A phenylalanine on a helix lies at the heart of this site on the antibiotic biosynthesis monooxygenase of Sinimarinibacterium flocculans, between a methionine-bearing helix and a loop carrying proline and aspartate. The binder was an antibody Fv. All structures and outcomes were computed, and none was confirmed by experiment.

Target sequence: MTTRDYIEWAPFRVRSGVSEAQLLASSAALQEQFVARQAGFRTRELLRSADGQWVDLVRWDSREAAETAMAAVGTSAACQAYFVLLEPSDAAGGVVLFEPVAVYA

Starting binder: VH: QVQLVQSGAEMKKPGSSVKVSCKASGGTSTFSAIDWVRQAPGQGLEWMGGIFVLLDTTKYAEKFQGRLTITADRATNTAYMELSSLRFEDTAIYYCARVYNRGFMFFFIAYWGQGTLVTVSS VL: DIVMTQSPLSLPVTPGEPASISCRSNQSLVSIVGLNYLNWYLQRPGQSPQVLIYFAEYRFPGVPDRFSGSGSGTDFTLKISRVEAEDVGVYYCMQSLQGPYTFGPGTKVDIK

In silico complex, binder last:
Amino acid sequence: MTTRDYIEWAPFRVRSGVSEAQLLASSAALQEQFVARQAGFRTRELLRSADGQWVDLVRWDSREAAETAMAAVGTSAACQAYFVLLEPSDAAGGVVLFEPVAVYA
Amino acid sequence: QVQLVQSGAEMKKPGSSVKVSCKASGGTSTFSAIDWVRQAPGQGLEWMGGIFVLLDTTKYAEKFQGRLTITADRATNTAYMELSSLRFEDTAIYYCARVYNRGFMFFFIAYWGQGTLVTVSS
Amino acid sequence: DIVMTQSPLSLPVTPGEPASISCRSNQSLVSIVGLNYLNWYLQRPGQSPQVLIYFAEYRFPGVPDRFSGSGSGTDFTLKISRVEAEDVGVYYCMQSLQGPYTFGPGTKVDIK
Repeated sequence: MTTRDYIEWAPFRVRSGVSEAQLLASSAALQEQFVARQAGFRTRELLRSADGQWVDLVRWDSREAAETAMAAVGTSAACQAYFVLLEPSDAAGGVVLFEPVAVYA
Repeated sequence: QVQLVQSGAEMKKPGSSVKVSCKASGGTSTFSAIDWVRQAPGQGLEWMGGIFVLLDTTKYAEKFQGRLTITADRATNTAYMELSSLRFEDTAIYYCARVYNRGFMFFFIAYWGQGTLVTVSS
Repeated sequence: DIVMTQSPLSLPVTPGEPASISCRSNQSLVSIVGLNYLNWYLQRPGQSPQVLIYFAEYRFPGVPDRFSGSGSGTDFTLKISRVEAEDVGVYYCMQSLQGPYTFGPGTKVDIK
């Protein structure tokens, strides 16, 4: 049986007045100081659509790894510094967790 | 365009319980954080507690600990509060509210339901 | 618990004129990254509260730019540059730094 990554899909828009350079600098700090240190972290990609929708796409070893990291977010200065740059919008929703059902290569 | 629609007004007697529902629409419900806030007649707003739906994790203001239960049903995008051992001073409008959050980092209450009047009288 | 106070508690206004509401906390609302967890809500008569300002100074999407927030630490101000008739209601500040979340007592804004 093939172990599948557990996928975190975290959409957002950037607050007015925040530059892409500011976002990327904070994203890099977030990666180094928090995300890469979480048990079960595999990969992270920061994605952007043509209309200014962003997504943090994170792959984890397991559902438990993703949920543990999500709980640890609440005490992270790096997470707070990153999240303050984002626009509060429930239209983009909160974080969604996916189980990959099939993978093609 | 999050909308929160609450169940209708309730008339209750002292010592009974009330259960208020809050159905969410719009947005993504998997990581919904729902708070409950009440407002007694002519009074200000009082935070009661909340639920982080994905992890079924609840927090309660100490004054309500033991009497308040907050639950959620992800299949129907509905949160509930149940307040037991009702007293006359529990007469209030009860609001559910959607919290803006990222994981366990909770920022502020962003959207409010229409409110549910609960009247406790003999 | 963090205690929130507001002044004035009642604010009669004339349409077209500015208004200013003060909010104070008994503890600093500043996070370790310098973010103030102070939020402002308006409750119009017969309506649910609605968010106006978050993190002390940012307008929630769709809030008119006549509303502005300022302050840091324990002292905060909401300003309305030109009061309109639809601005009547009760204004609450609220801290969301730590549980239990607490609201100020409210400032009732009314037309003279």

Binder residues are marked HC (heavy chain) or LC (light chain) and numbered sequentially along each chain; unmarked residues belong to the target.

The first mutant, HC G103F, replaced a CDR-H3 glycine that only grazed Met70. Predicted affinity increased relative to the starting design, and the mutation was kept. The new ring lay against Met70, Val73, Phe83 and Val95, probably filling a hydrophobic hollow that glycine had left empty, although HC Phe104 lost its backbone hydrogen bond to Met70.

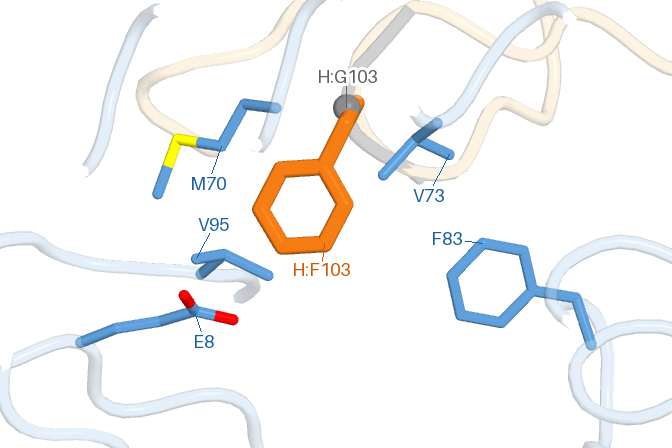
HC G103F near Met70, Val73, Phe83 and Val95, with the old side chain gray, the new one orange and target residues blue. In every panel, a dashed line is a polar contact in that particular model; the text follows the consensus of the predictions, so the two can differ.

HC F104W enlarged the neighbouring residue, which rested on Met70 and Ala71. Where this change was made, modelled affinity fell steeply. Tryptophan reached only the same partners, suggesting that this helix face had no use for extra bulk.

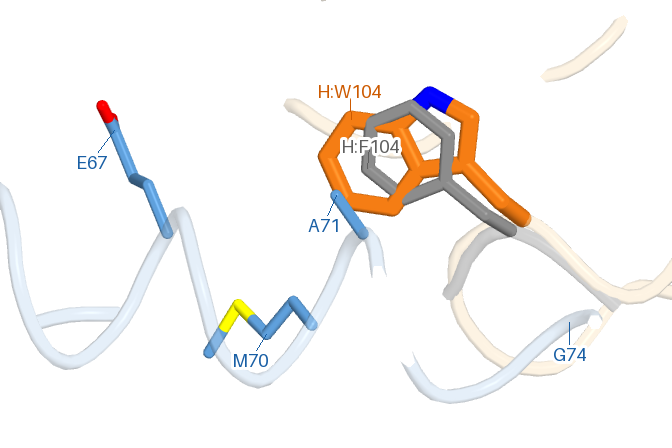
HC F104W beside Met70 and Ala71.

HC G27Y and HC Y100L altered a CDR-H1 glycine skimming Asp90 and a CDR-H3 tyrosine lying on Pro88. Under this pair, interaction was predicted to be strongly disfavoured. HC Tyr27 hydrogen-bonded to the backbone of Gly93 and Gly94, and HC Leu100 touched Pro88 and Ser89, but HC Phe103 left Phe83. The added contacts evidently did not compensate.

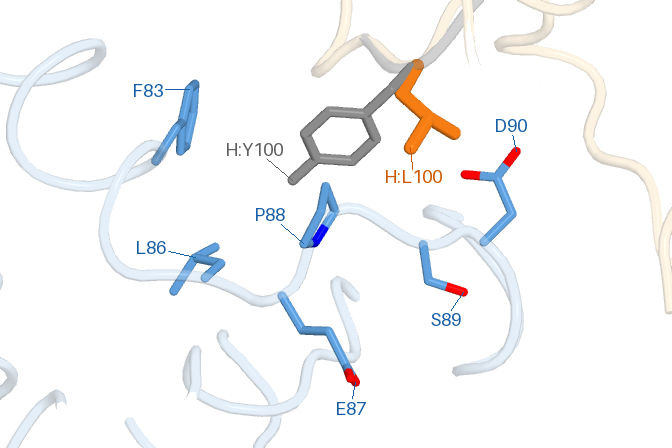
HC Y100L beside Pro88 and Ser89.

HC Y100F was combined with LC F60L in CDR-L2, both original rings having contacted Pro88. Computed affinity decreased sharply relative to the best design so far. HC Phe100 held that contact, whereas LC Leu60 made none and LC Pro61 also lost Pro88. Thinner cover of the proline was a plausible cause, though the missing hydroxyl may have contributed.

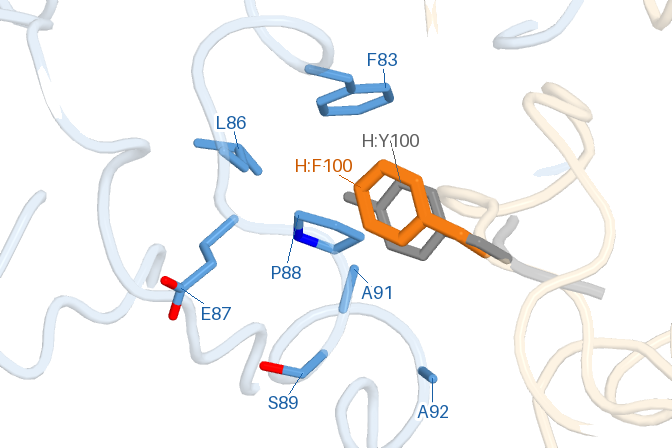
HC Y100F near Pro88 and Ser89.

HC T28S changed a CDR-H1 residue with no steady contact, and LC F55V a CDR-L2 ring resting on Val84. With both made, expected affinity dropped heavily. The serine just brushed Gly94, and the valine scarcely reached Val84, so the loss may have reflected reduced hydrophobic burial.

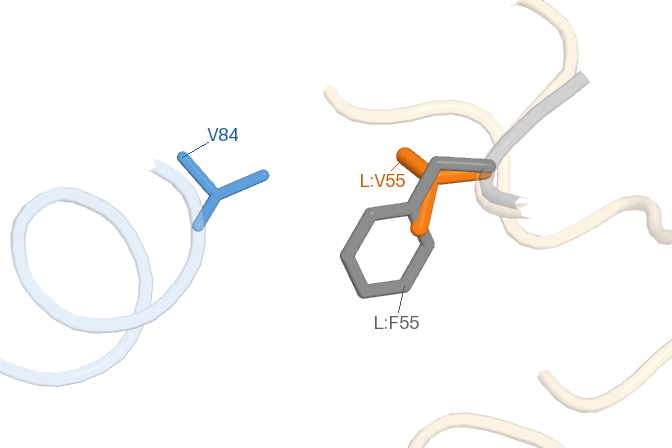
LC F55V opposite Val84.

HC G27I and HC R102G replaced the glycine near Asp90 and a CDR-H3 arginine lying against Phe83. The model strongly disfavoured this mutant's interaction. Isoleucine found no stable partner, and the new glycine only skimmed Val73 and Phe83. Removing the long arginine side chain may have uncovered Phe83 and loosened the loop.

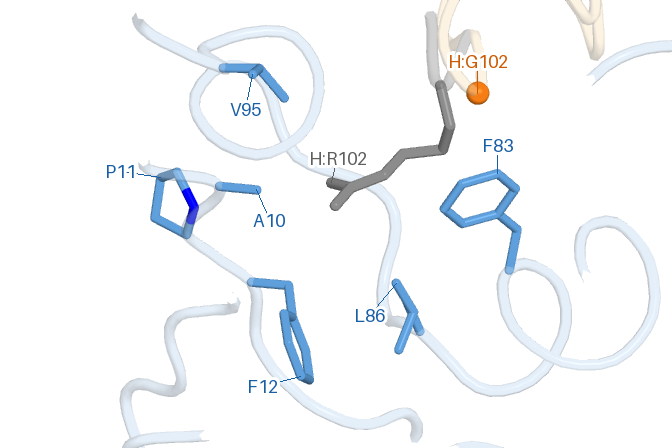
HC R102G near Pro11, Phe83 and Leu86.

HC F104I, at the contact with Met70 and Ala71, came with LC P61L, at a CDR-L2 proline touching Glu87 and Pro88. Predicted affinity decreased greatly. The binder shifted, HC Ile104 retained only Ala71, and LC Leu61 barely reached Glu87. Either branching beside the helix or loss of the rigid proline could have unsettled the fit.

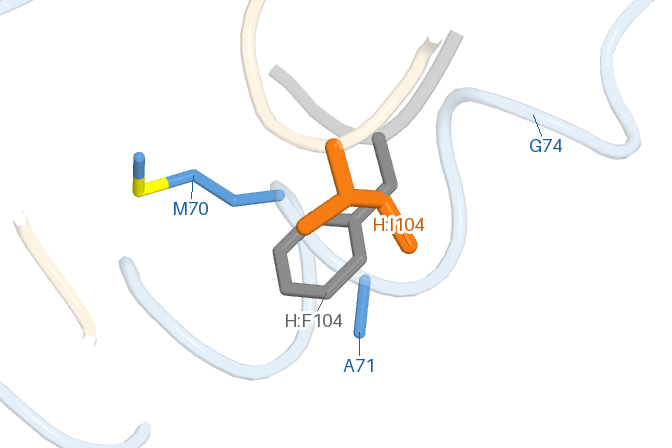
HC F104I beside Met70 and Ala71.

HC T28R put a long, charged side chain where threonine had no lasting contact. Modelled affinity was roughly preserved, and the mutation was not kept. The arginine's hydrogen bond to Gly94 joined backbone to backbone, so its side chain appeared to add little.

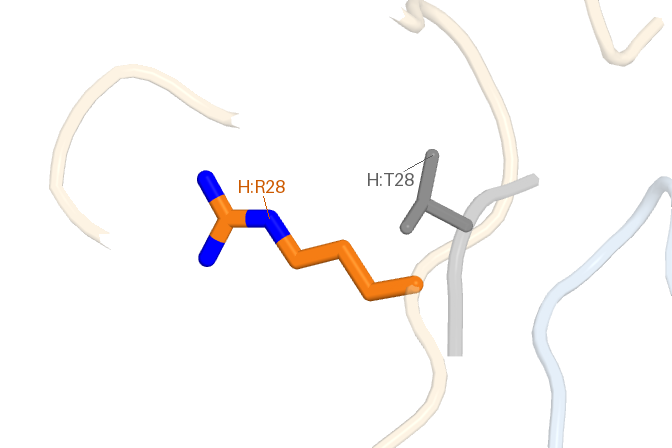
HC T28R, with no target residue close enough to be drawn.

HC R102L and HC F104R exchanged the residues on Phe83 and on Met70 and Ala71. Under these mutations, interaction was predicted to be heavily disfavoured. The pose moved: leucine met Phe83, Val84 and Pro88, arginine went to Ala92, and HC Phe31 lost Met70 and Val95. A large, charged residue may have been ill suited to the nonpolar helix face.

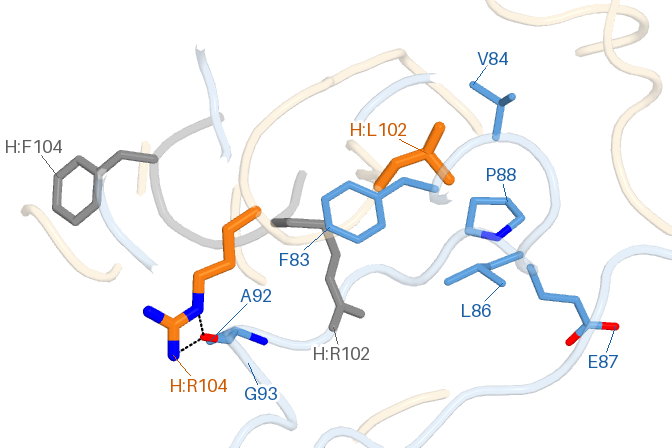
HC R102L and HC F104R near Phe83, Val84, Pro88 and Ala92, with the old binder laid onto the new pose.

LC Y54Q replaced a framework tyrosine that lay on Pro88. Computed affinity decreased markedly, and the complex could not be modelled with confidence, leaving the new contacts unknown. Aromatic rings stack well on proline, and a flexible amide was probably a poor substitute.

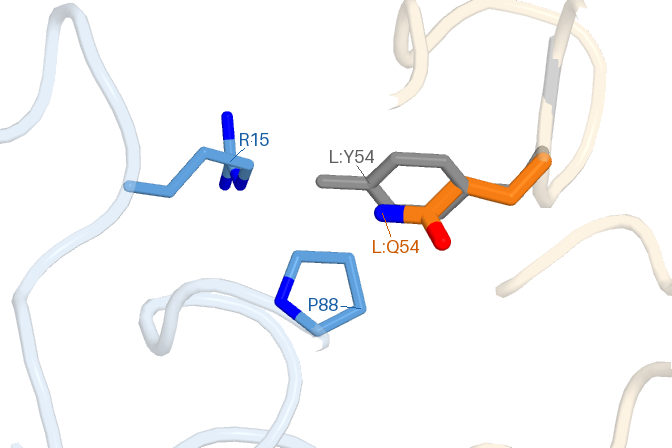
LC Y54Q near Arg15 and Pro88, with the mutant laid onto the earlier design's pose.

HC F104A trimmed the ring on Met70 and Ala71, while LC I32E changed a CDR-L1 residue touching Ala77. Where both were made, predicted affinity climbed, and both were carried forward. HC Ala104 kept Ala71 and regained the backbone hydrogen bond to Met70, and HC Leu55 reached Ala71, although HC Phe103 lost Phe83. The glutamate still touched Ala77. A small side chain may have let the loop approach the helix, but neither mutation was tested alone.

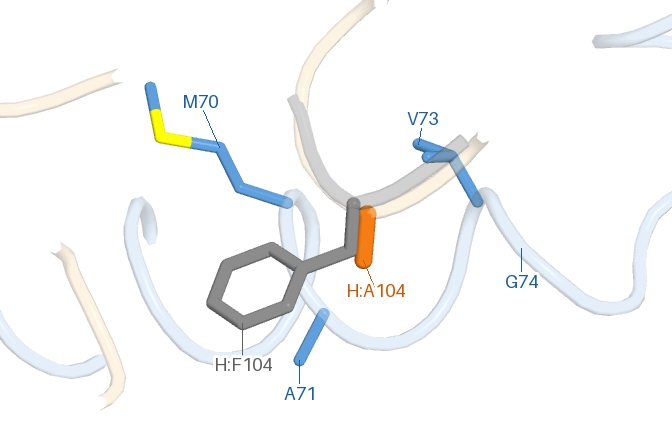
HC F104A beside Met70, Ala71 and Gly74.

HC F108P replaced a CDR-H3 ring that contacted Pro88. Interaction was computed to be strongly disfavoured. The proline made no steady contact, the binder shifted, and the backbone bond to Met70 disappeared, though HC Arg98 gained a salt bridge to Asp90. Proline probably distorted the loop as well as removing an aromatic surface.

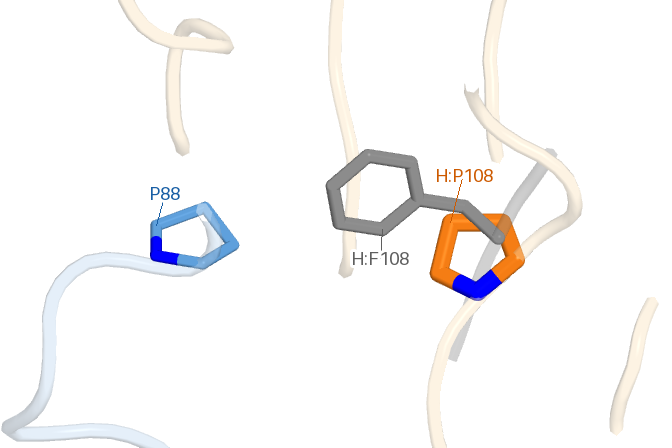
HC F108P opposite Pro88.

HC F31E altered a CDR-H1 ring against Met70, Val95 and Leu97, and LC Y37N a CDR-L1 tyrosine that lay on Gln80 and hydrogen-bonded to it. Expected affinity decreased sharply relative to the best design so far. Neither replacement held a contact. Glutamate presumably suited the hydrophobic patch badly, and asparagine was probably too short to reach Gln80.

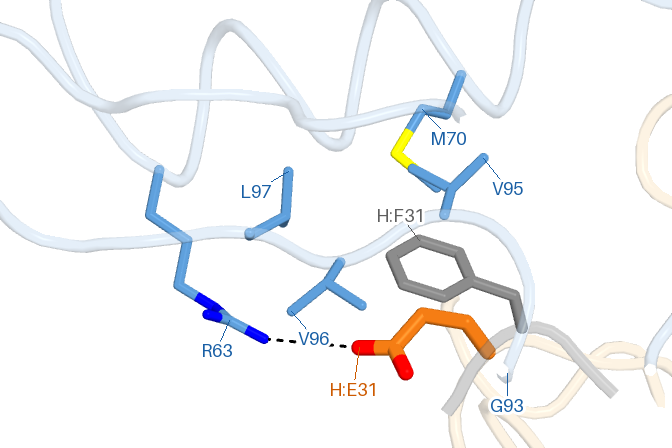
HC F31E near Met70, Val95 and Leu97.

HC L54G and HC F107T shortened a CDR-H2 leucine on Glu67 and Met70 and a CDR-H3 ring on Phe83. With these changes, modelled affinity fell a long way. Threonine still touched Phe83, but glycine only grazed Glu67, and HC Ala104 lost its hold on Met70 and Ala71. The larger side chains may have braced the binder against the helices.

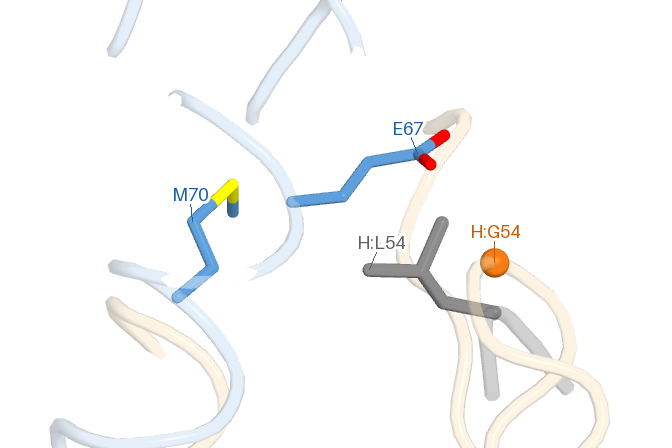
HC L54G beside Glu67 and Met70.

HC A110L lengthened a CDR-H3 residue that had no steady contact, and LC L35V shortened a CDR-L1 residue on Val84. Under this pair, interaction was predicted to be favoured, and both mutations were kept. HC Leu110 met Asp90, which formed a salt bridge with HC Arg98. LC Val35 retained Val84 and LC Val33 gained Ala81, while LC Phe60 left Pro88. A closer fit at both edges was a possible explanation; the salt bridge was no guarantee, having also appeared in poorer mutants.

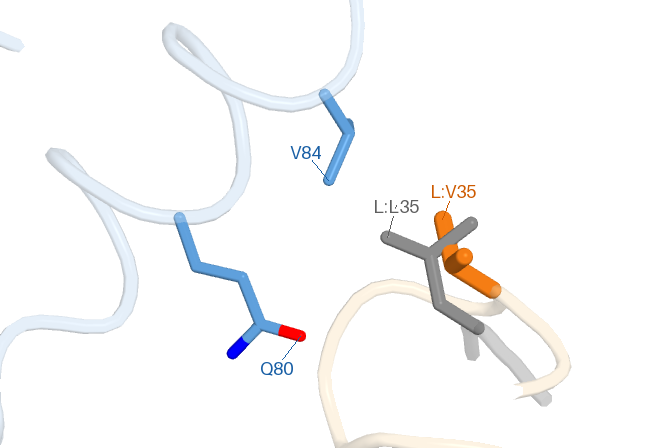
LC L35V beside Gln80 and Val84.

HC A104Q and HC L110W enlarged the alanine at Met70 and Ala71 and the leucine on Asp90. Predicted affinity decreased greatly. Tryptophan spread over Pro88, Ser89 and Asp90, but glutamine only brushed the helix and lost the backbone bond to Met70. Crowding at either position could have been responsible.

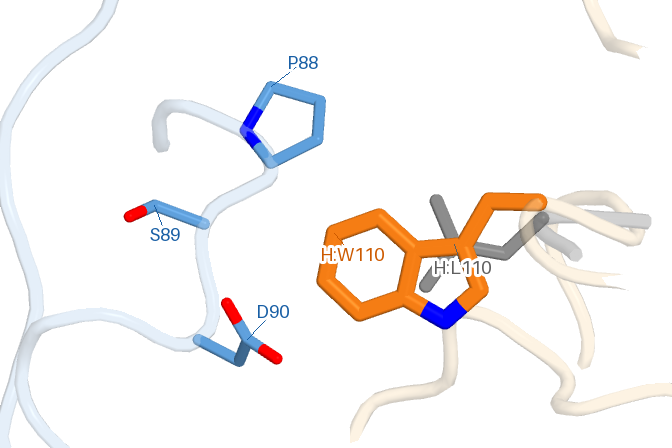
HC L110W beside Pro88, Ser89 and Asp90.

HC F31Y added a hydroxyl to the ring on Met70, Val95 and Leu97. Computed affinity was about preserved, and the mutation was not retained. Tyrosine kept Met70 and Val95 but lost Leu97, suggesting that the ring did the work and the hydroxyl offered no advantage.

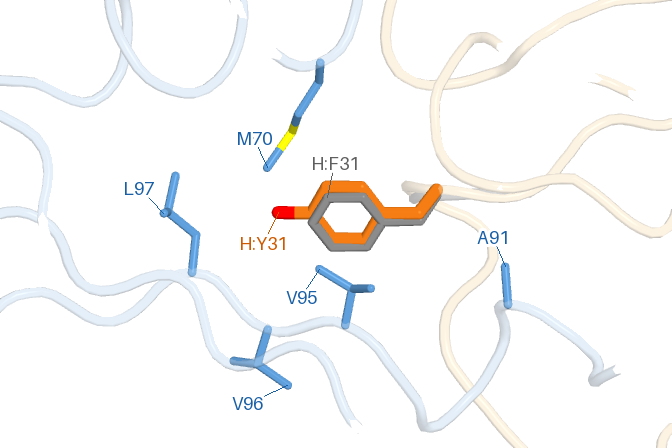
HC F31Y near Met70, Val95 and Leu97.

The best design overall carried HC G103F, HC F104A, HC A110L, LC I32E and LC L35V. It was predicted to bind far better than the starting design, through a confidently modelled interface.

Final binder: VH: QVQLVQSGAEMKKPGSSVKVSCKASGGTSTFSAIDWVRQAPGQGLEWMGGIFVLLDTTKYAEKFQGRLTITADRATNTAYMELSSLRFEDTAIYYCARVYNRFAMFFFILYWGQGTLVTVSS VL: DIVMTQSPLSLPVTPGEPASISCRSNQSLVSEVGVNYLNWYLQRPGQSPQVLIYFAEYRFPGVPDRFSGSGSGTDFTLKISRVEAEDVGVYYCMQSLQGPYTFGPGTKVDIK

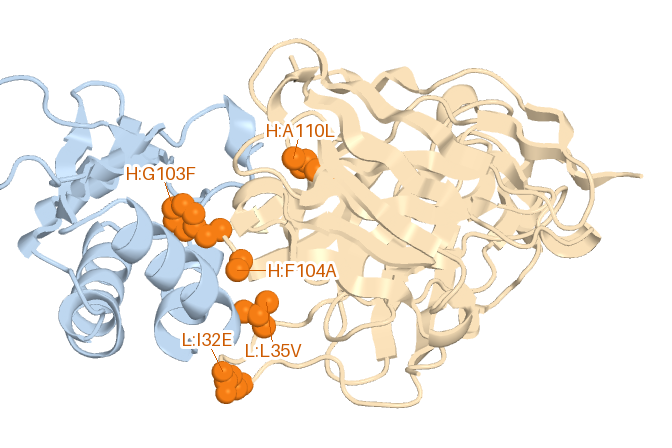
The whole final complex, with the target pale blue, the binder pale orange and side chains that differ from the start as orange spheres.

Taken together, the predictions favoured aromatic cover of the target's hydrophobic surfaces: phenylalanine at HC 103 against Met70, Val73 and Val95, phenylalanine or tyrosine at HC 31 beside it, and rings at HC 108 and LC 54 on Pro88. Evidence from paired mutations, which was less certain, favoured alanine at HC 104 close to the Met70 backbone, and leucine at HC 110 with HC Arg98 at Asp90. It also supported retaining HC Arg102 and HC Phe107 on Phe83, HC Tyr100 on Pro88, HC Leu54 on Glu67, LC Tyr37 on Gln80 and LC Phe55 on Val84. The predictions weighed against extra bulk at HC 104, proline at HC 108, and small or polar replacements for the contacting rings, and additional contacts alone did not make a design better.